# Changing a minibinder against an ArnR1-like winged helix-turn-helix protein

The binder covered a largely helical patch of the target, where aromatic and aliphatic side chains lay among lysines and threonines, with loops at the edges. The target was an ArnR1-like winged helix-turn-helix domain-containing protein from an unclassified Methanothrix, and the sequence used may be a single domain of it. The binder was a helical miniprotein of 72 residues. Every structure here was predicted, and every binding outcome was inferred from those predictions rather than measured.

Target sequence: MPSRRSRDQLVCIILTICLGEGATKTKIIYDAGLNFNTVKSYLGLLIRKGLIEVVQGDLIRYKTTPKGEKALRCLKELEAIYS

Starting binder: MSKEIKKELLERIIEKGATLSDVADVFDEIELEYGIDEEEEDPYYGFFDEILRKLKNKTKKERIKILLSLMQ

Modelled complex:
């Protein structure tokens, strides 16, 4: 069975879920298969690094920024090298 | 988190059909309607975590029983 997902894998998953129009917290938790505290921690980090932005509206959404898209591409390239 | 909001969450989840996607939708709907302040965020999403965990790999009939038991 696969081992525990790495930090970089979780960052990739969250950045992917938040592409396009973005996602609410419930959708990130549900789609990533993570608990709330883990998602909250990763969102905090990604926002501080400018990889995700908060989109204000009736519900708050988390959207991958252009910098986040670049980071996602870099992480995927690095993963391909190590495979 | 108030007992009224908890009860309403559970009632709406049952009404929608108790899929995990329904749970996520209902929590979003309630957050939109009532707002969730910073003090209520951890218990609110903690309850979301709890429901997802309890309903995982259950039949619809089992899910309805679990949700009804949580309303008490």
């Amino acid at each position: 069975m696969p081992s525990r997902r790495s930090r970089d894998q979780l960052v990739c998953i969250i950045l992917t879920i938040c592409l396009g129009e973005g996602a609410t917290k419930t959708k990130i938790i549900y789609d990533a298969g993570l608990n709330f505290n883990t998602v909250k921690s990763y969102l905090g980090l990604l926002i501080r690094k400018g990889l995700i932005e908060v989109v204000q509206g009736d519900l708050i959404r988390y959207k991958t920024t252009p910098k986040g898209e670049k980071a996602l591409r870099c992480l995927k390239e690095l993963e391909a090298i190590y495979s | 988190m108030s007992k009224e909001i908890k009860k309403e969450l559970l009632e709406r989840i049952i009404e929608k059909g108790a899929t995990l996607s329904d749970v996520a939708d209902v929590f979003d709907e309630i957050e939109l309607e009532y707002g969730i302040d910073e003090e209520e965020e951890d218990p609110y999403y903690g309850f979301f975590d709890e429901i997802l965990r309890k309903l995982k790999n259950k039949t619809k009939k089992e899910r309805i029983k679990i949700l009804l038991s949580l309303m008490q």

In the starting model, binder helices 2 and 3 formed the interface. On helix 2, L20 lay against target Y30, D28 hydrogen-bonded to target T24 and T26, and both D25 and D28 paired with target K27. Binder E31 and L32 reached the target loop around L59. On helix 3, E41 and D42 met target lysines, Y45 and D49 lay against target F36, and F48 covered target T26 and I29. All changes below were made in the binder, each time starting from the best design so far.

## D28E, E41Q and D49R

With D28E, E41Q and D49R, computed binding went down sharply from the starting design. Binder D28 had bonded to target T24 and T26, E41 had formed salt bridges with target K25 and K40, and D49 had hydrogen-bonded to the backbone of target F36. The new design could not be placed reliably on the target, so its contacts were unknown. Lengthening one acid, neutralizing another and reversing the charge of a third probably suited this lysine-bearing surface poorly, but their effects could not be separated.

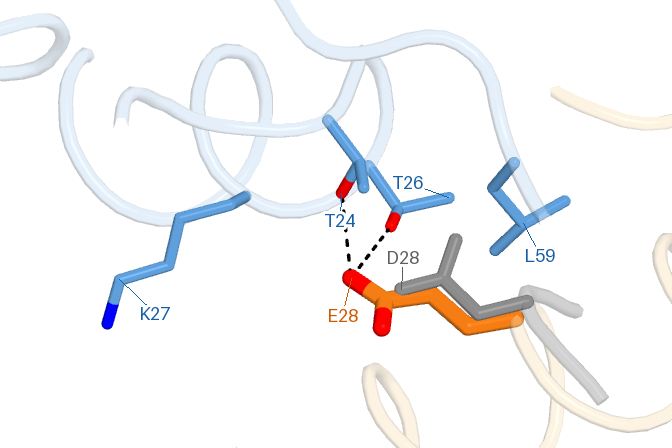
D28E is shown with target T24, T26, K27 and L59, with the old side chain in gray, the new one in orange and target residues in blue. The close-ups each come from a single predicted structure, whose polar contacts are dashed; a bond that most other predictions lack is treated as absent in the text.

## A24M

A24M, on helix 2, made computed binding go up. The alanine had only grazed target T26 and K27, whereas methionine settled against both and reached target Y30. Its long, flexible, nonpolar side chain probably filled space that a methyl group left open. The gain came even though binder D25 and D28 lost their salt bridges to target K27, and binder L32 lost touch with target D58. A24M was carried forward.

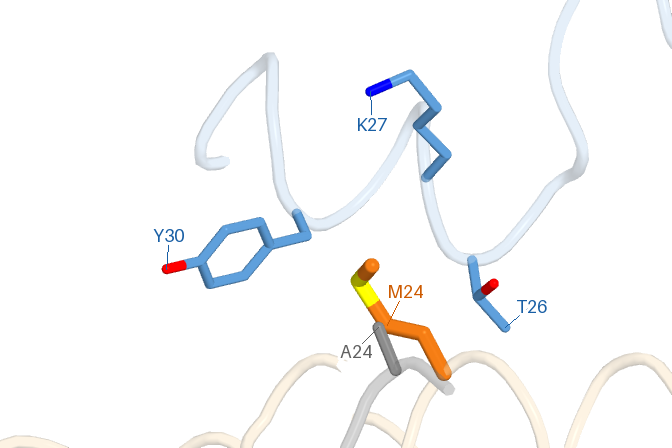
A24M is shown beside target T26, K27 and Y30.

## M24A and E41Q

Combining M24A with E41Q sent computed binding far below that of the best design so far. Back as alanine, position 24 gave up target K27 and Y30 and only brushed T26. Binder E41 had paired with target K25 and rested against F36, while glutamine kept just a hydrogen bond to K25. New contacts from binder S21, E31 and L32 did not compensate. The fall was larger than the earlier gain from A24M, which suggested that losing the acid at 41 carried a cost of its own.

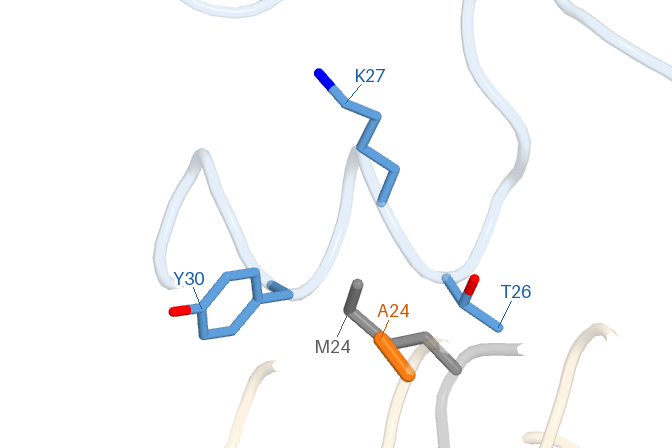
M24A is shown with target T26, K27 and Y30.

## F27L and E31V

The design with F27L and E31V went down steeply in computed binding. Leucine at 27 made firmer contact with target T26 than phenylalanine had. Binder E31 formed a salt bridge with target K25 in the best design so far, whereas valine merely skimmed target F36. The whole binder shifted: its D37 engaged target K25 and K40, but its M24 left target Y30 and its E41 left target K25 and F36. The rearrangement may have cost more than the new contacts returned, and either change could have caused it.

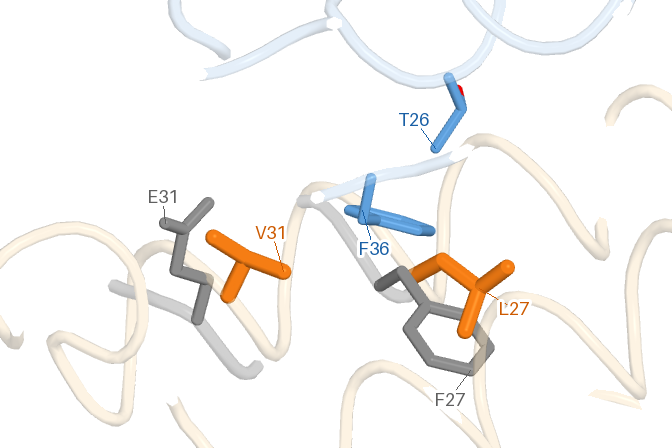
E31V and F27L are shown with target T26 and F36, with the old binder laid onto the new pose.

## E31D, Y45Q and L52F

E31D, Y45Q and L52F together brought a large drop in computed binding. Beforehand, binder E31 had paired with target K25, Y45 had lain against target K25 and F36, and L52 had lightly touched target I29 and Y30. The prediction gave no dependable arrangement for the new complex. Removing the ring beside target F36 was one plausible cause, although the shorter acid at 31 or the added bulk at 52 could also have mattered.

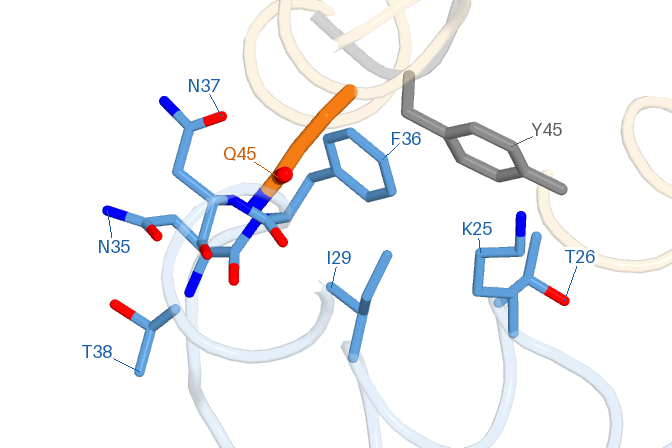
Y45Q is shown with target K25, T26, I29, N35, F36, N37 and T38, with the variant laid onto the earlier design's pose.

## L20F, D42L and F48W

After L20F, D42L and F48W, computed binding went down. Phenylalanine at 20 stayed against target Y30, and tryptophan at 48 added target Y30 to the existing contacts with T26 and I29. Leucine at 42 could not keep the salt bridge to target K40, although binder E38 and E41 took up that lysine. Meanwhile, binder D49 lost its hold on target N35 and F36, including the backbone hydrogen bond. The extra nonpolar surface apparently did not repay the disturbed polar contacts along helix 3.

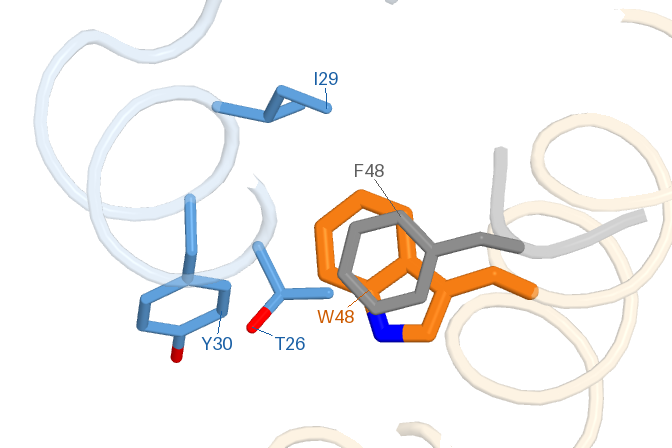
F48W is shown beside target T26, I29 and Y30.

## M24F and E31Q

Pairing M24F with E31Q lowered computed binding greatly. Phenylalanine retained the contacts with target T26 and Y30 but lacked methionine's contact with K27. Glutamine at 31 exchanged the salt bridge to target K25 for a glancing touch on target I60. A rigid ring may have fitted less well than a flexible chain, and the neutral amide gave up a charge attraction, but neither change was tried alone.

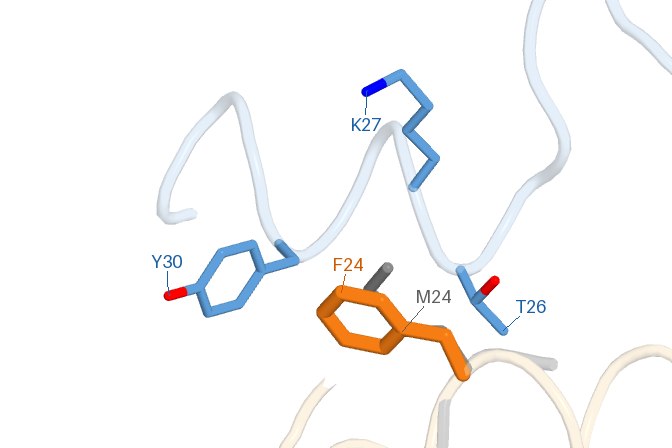
M24F is shown with target T26, K27 and Y30.

## M24Y and E31Y

When M24Y and E31Y were made together, computed binding fell a long way. Methionine had fitted against target T26, K27 and Y30, and glutamate had paired with target K25. What the tyrosines did was unclear, because the binder's position became uncertain. Two bulky rings on the binding face of helix 2, along with the loss of a negative charge, may have kept that helix from seating.

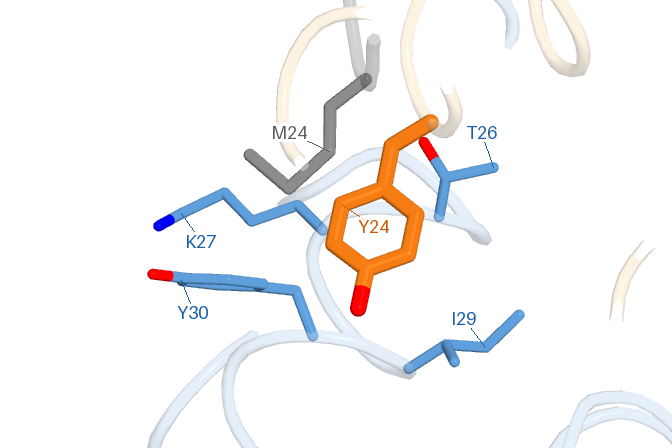
M24Y is shown with target T26, K27, I29 and Y30.

## L32V and K60R

With L32V and K60R, computed binding went up sharply. Binder L32 had contacted target I60, and the smaller, beta-branched valine lay against both L59 and I60, where a target loop ran into a strand. Binder position 60, on helix 4, made no lasting target contact as either lysine or arginine. A closer nonpolar fit at 32 was therefore the more visible explanation, though a contribution from K60R could not be excluded. Both changes joined A24M in the best design so far.

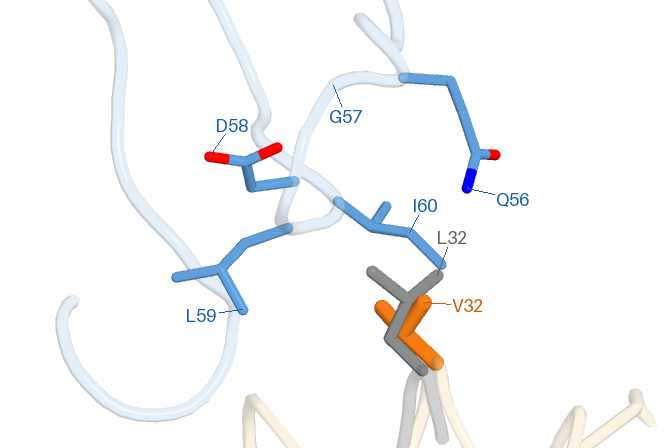
L32V is shown beside target Q56, G57, D58, L59 and I60.

## K61E

K61E left computed binding about where it was. Neither side chain at this helix 4 position made a persistent contact with the target, which probably explained why even a charge reversal mattered so little. The change was not kept from this design.

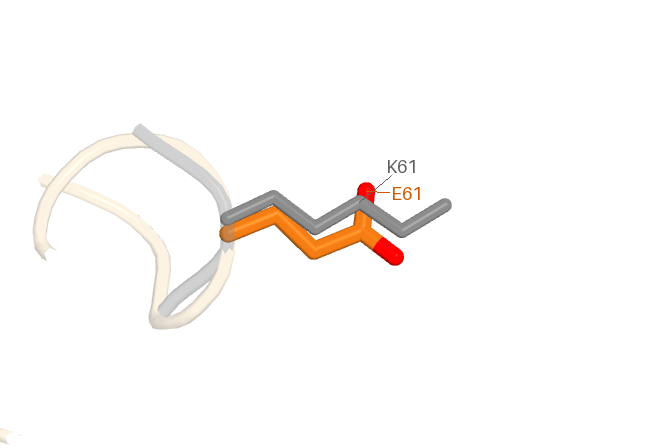
K61E is shown, with no target residue close enough to draw.

## D49N

Computed binding with D49N went down. The aspartate had rested against target N35 and F36 and hydrogen-bonded to the F36 backbone. Asparagine lost that bond and only brushed target I29, N35 and F36. Elsewhere, binder D42 lost its salt bridge to target K40, while binder Y45 gained contact with target I29. Since the two side chains are similar in size, the result pointed to the carboxylate, which is generally a stronger acceptor for a backbone NH than an amide is.

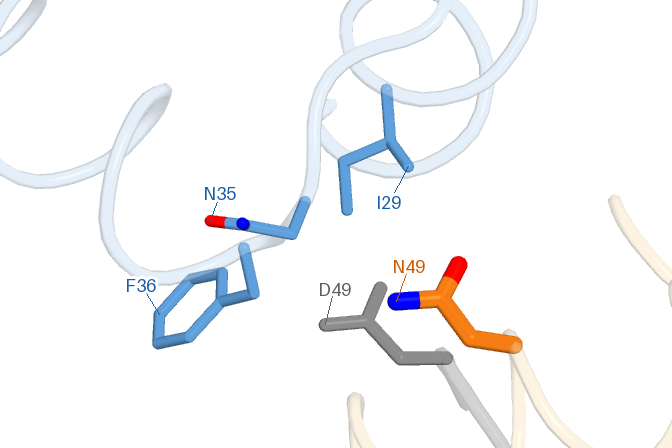
D49N is shown with target I29, N35 and F36.

## M24R, F27S and D28Q

M24R, F27S and D28Q drove computed binding far down. All three original residues had touched target T26, although F27 did so only lightly, and D28 had hydrogen-bonded to both target T24 and T26. No trustworthy placement emerged for the new design. Arginine may have been repelled by target K27, serine may have weakened the binder's own packing, and glutamine altered both the reach and the charge at 28.

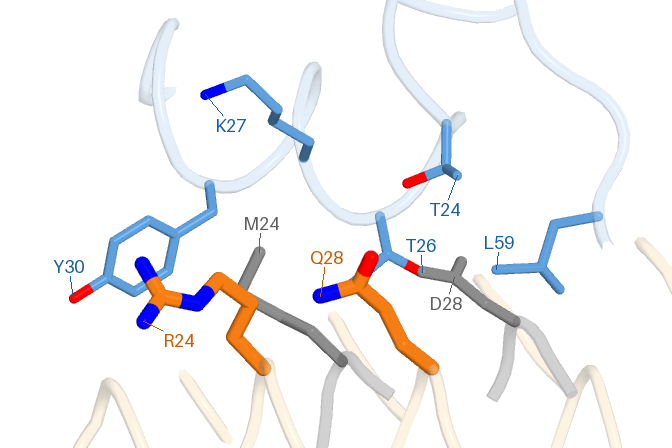
D28Q and M24R are shown with target T24, T26, K27, Y30 and L59.

## R63K

Under R63K, computed binding stayed essentially level. The change preserved a positive charge on helix 4, and neither residue engaged the target consistently. The best design so far kept R63.

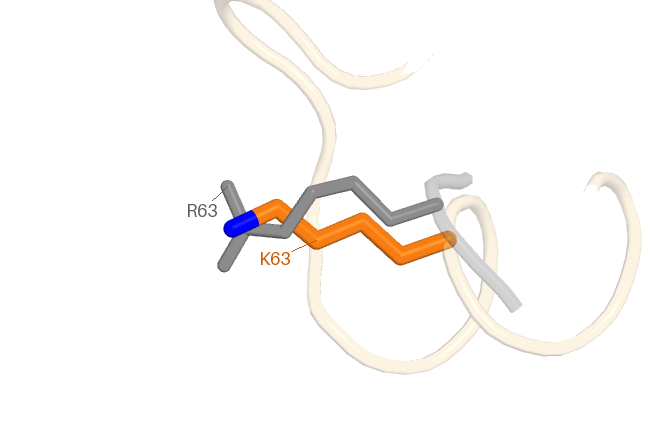
R63K is shown, with no target residue near enough to appear.

## L9V and Y44F

L9V and Y44F made no appreciable difference to computed binding. Position 9 on helix 1 and position 44 on helix 3 lacked stable target contacts both before and after. Although binder Y44 sat next to the interface residue Y45, its hydroxyl appeared dispensable. Neither change was carried forward.

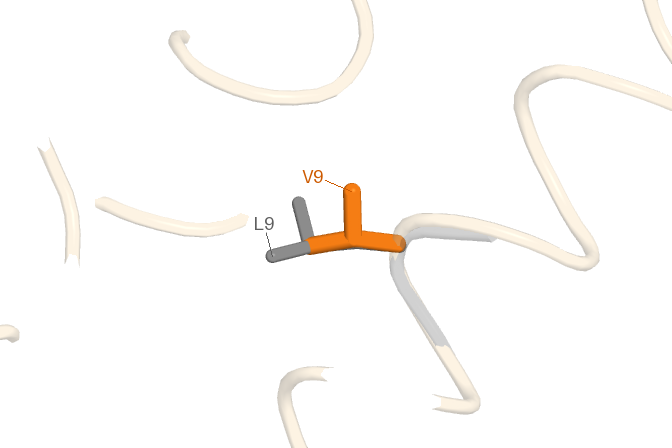
L9V is shown, with no target residue within drawing range.

## L20M, Y34R and K61E

The combination of L20M, Y34R and K61E raised computed binding. Methionine at 20 lay against target Y30, as leucine had, while positions 34 and 61 had no regular target contact in either form. The contacts thus did not explain the gain. K61E alone had been neutral, making L20M, Y34R or a joint effect more likely, and methionine may have adapted better to the target's tyrosine ring. All three changes were carried forward.

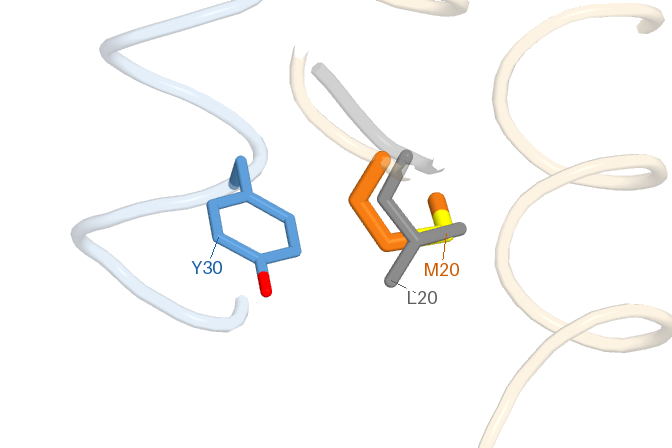
L20M is shown beside target Y30.

## M24Y, Y45F and L52I

For M24Y, Y45F and L52I, computed binding went down by a wide margin. Binder M24 had spanned target T26 and Y30, but tyrosine reached only Y30. Binder L52, which by now lay against target Y30, lost that contact as isoleucine. Phenylalanine at 45 kept target K25 and F36 and added T26, and binder E31 regained a salt bridge to target K25. Poorer packing at 24 and 52 was a plausible cause, though the missing hydroxyl at 45 could also have contributed.

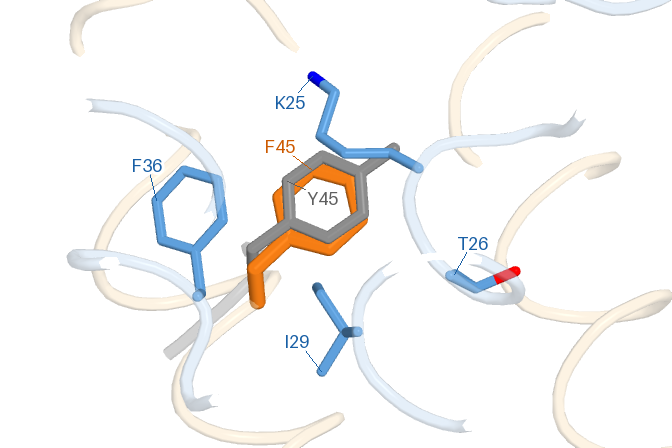
Y45F is shown with target K25, T26, I29 and F36.

## D28N

D28N on its own took computed binding down. Asparagine kept the hydrogen bonds to target T24 and T26 and the contact with target L59, so no lost contact accounted for the result. The charged aspartate may have accepted stronger hydrogen bonds from the threonines, or benefited from the target lysines nearby.

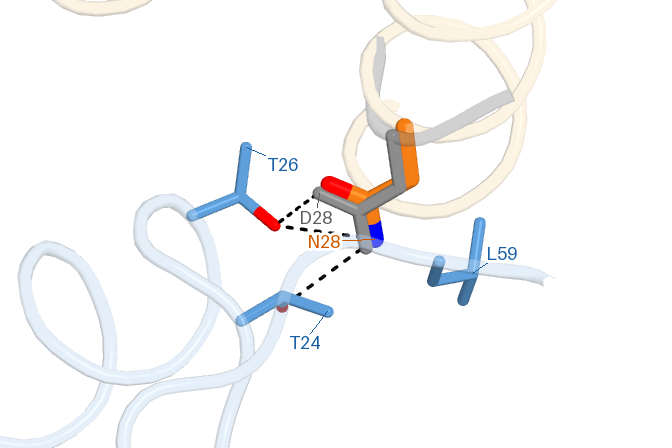
D28N is shown with target T24, T26 and L59.

## M20F, E31D and Y45H

A design carrying M20F, E31D and Y45H showed a steep fall in computed binding. Position 20 still met target Y30, and position 31 traded contact with target I60 for a salt bridge to target K25. Histidine at 45 lost the tyrosine's contacts with target K25 and F36. Binder E41 also left those residues, and binder D42 moved from target K40 to F36. This loosening along helix 3 suggested that Y45 helped seat the helix, although Y45H was not tested separately.

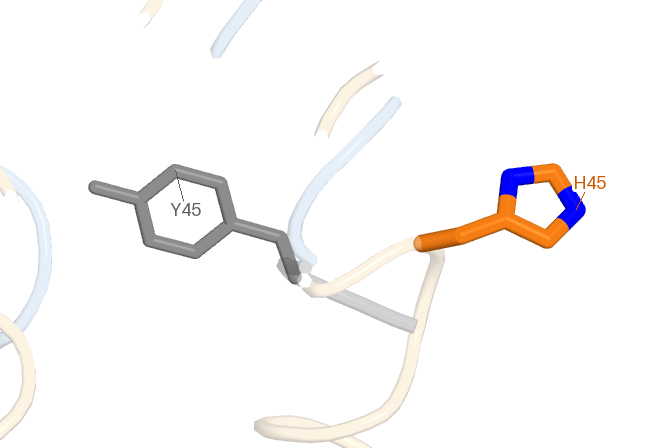
Y45H is shown with the old binder laid onto the new pose and no target residue close enough to draw.

## The final design

The best design overall carried L20M, A24M, L32V, Y34R, K60R and K61E. Its computed binding was far above that of the starting design, and its interface was predicted with confidence.

Final binder: MSKEIKKELLERIIEKGATMSDVMDVFDEIEVERGIDEEEEDPYYGFFDEILRKLKNKTREERIKILLSLMQ

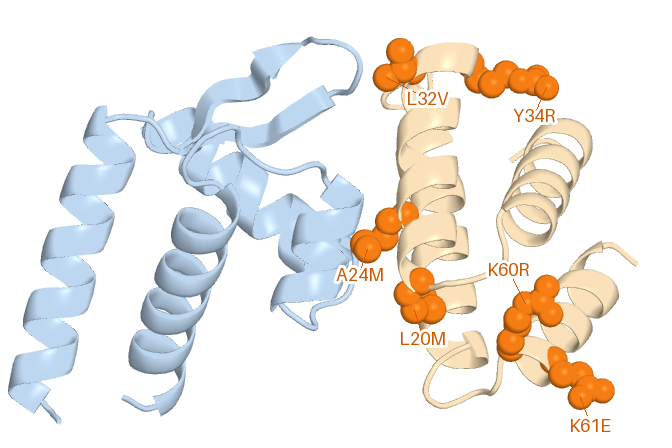
The whole final complex is shown with the target in pale blue, the binder in pale orange and the side chains that differ from the start as orange spheres.

## What this target wanted from a binder

On binder helix 2, the predictions favored flexible nonpolar side chains near target T26 and Y30, with direct evidence for methionine at 24 and less certain support for it at 20. They also favored aspartate at 28 against target T24 and T26, and probably a compact valine at 32 against target L59 and I60.

On helix 3, the favored arrangement had acids at 41 and 42 facing target K25 and K40, tyrosine at 45 against target K25 and F36, and aspartate at 49 bonded to the target F36 backbone. Binder F48 and L52 supplied nonpolar cover for target T26, I29 and Y30.

The clearest thing to avoid was asparagine in place of aspartate at binder 28 or 49, since each lowered computed binding alone. Designs that put an aromatic ring at 24, or replaced binder E31, E41 or Y45, all fared far worse in the predictions, though each carried other changes too.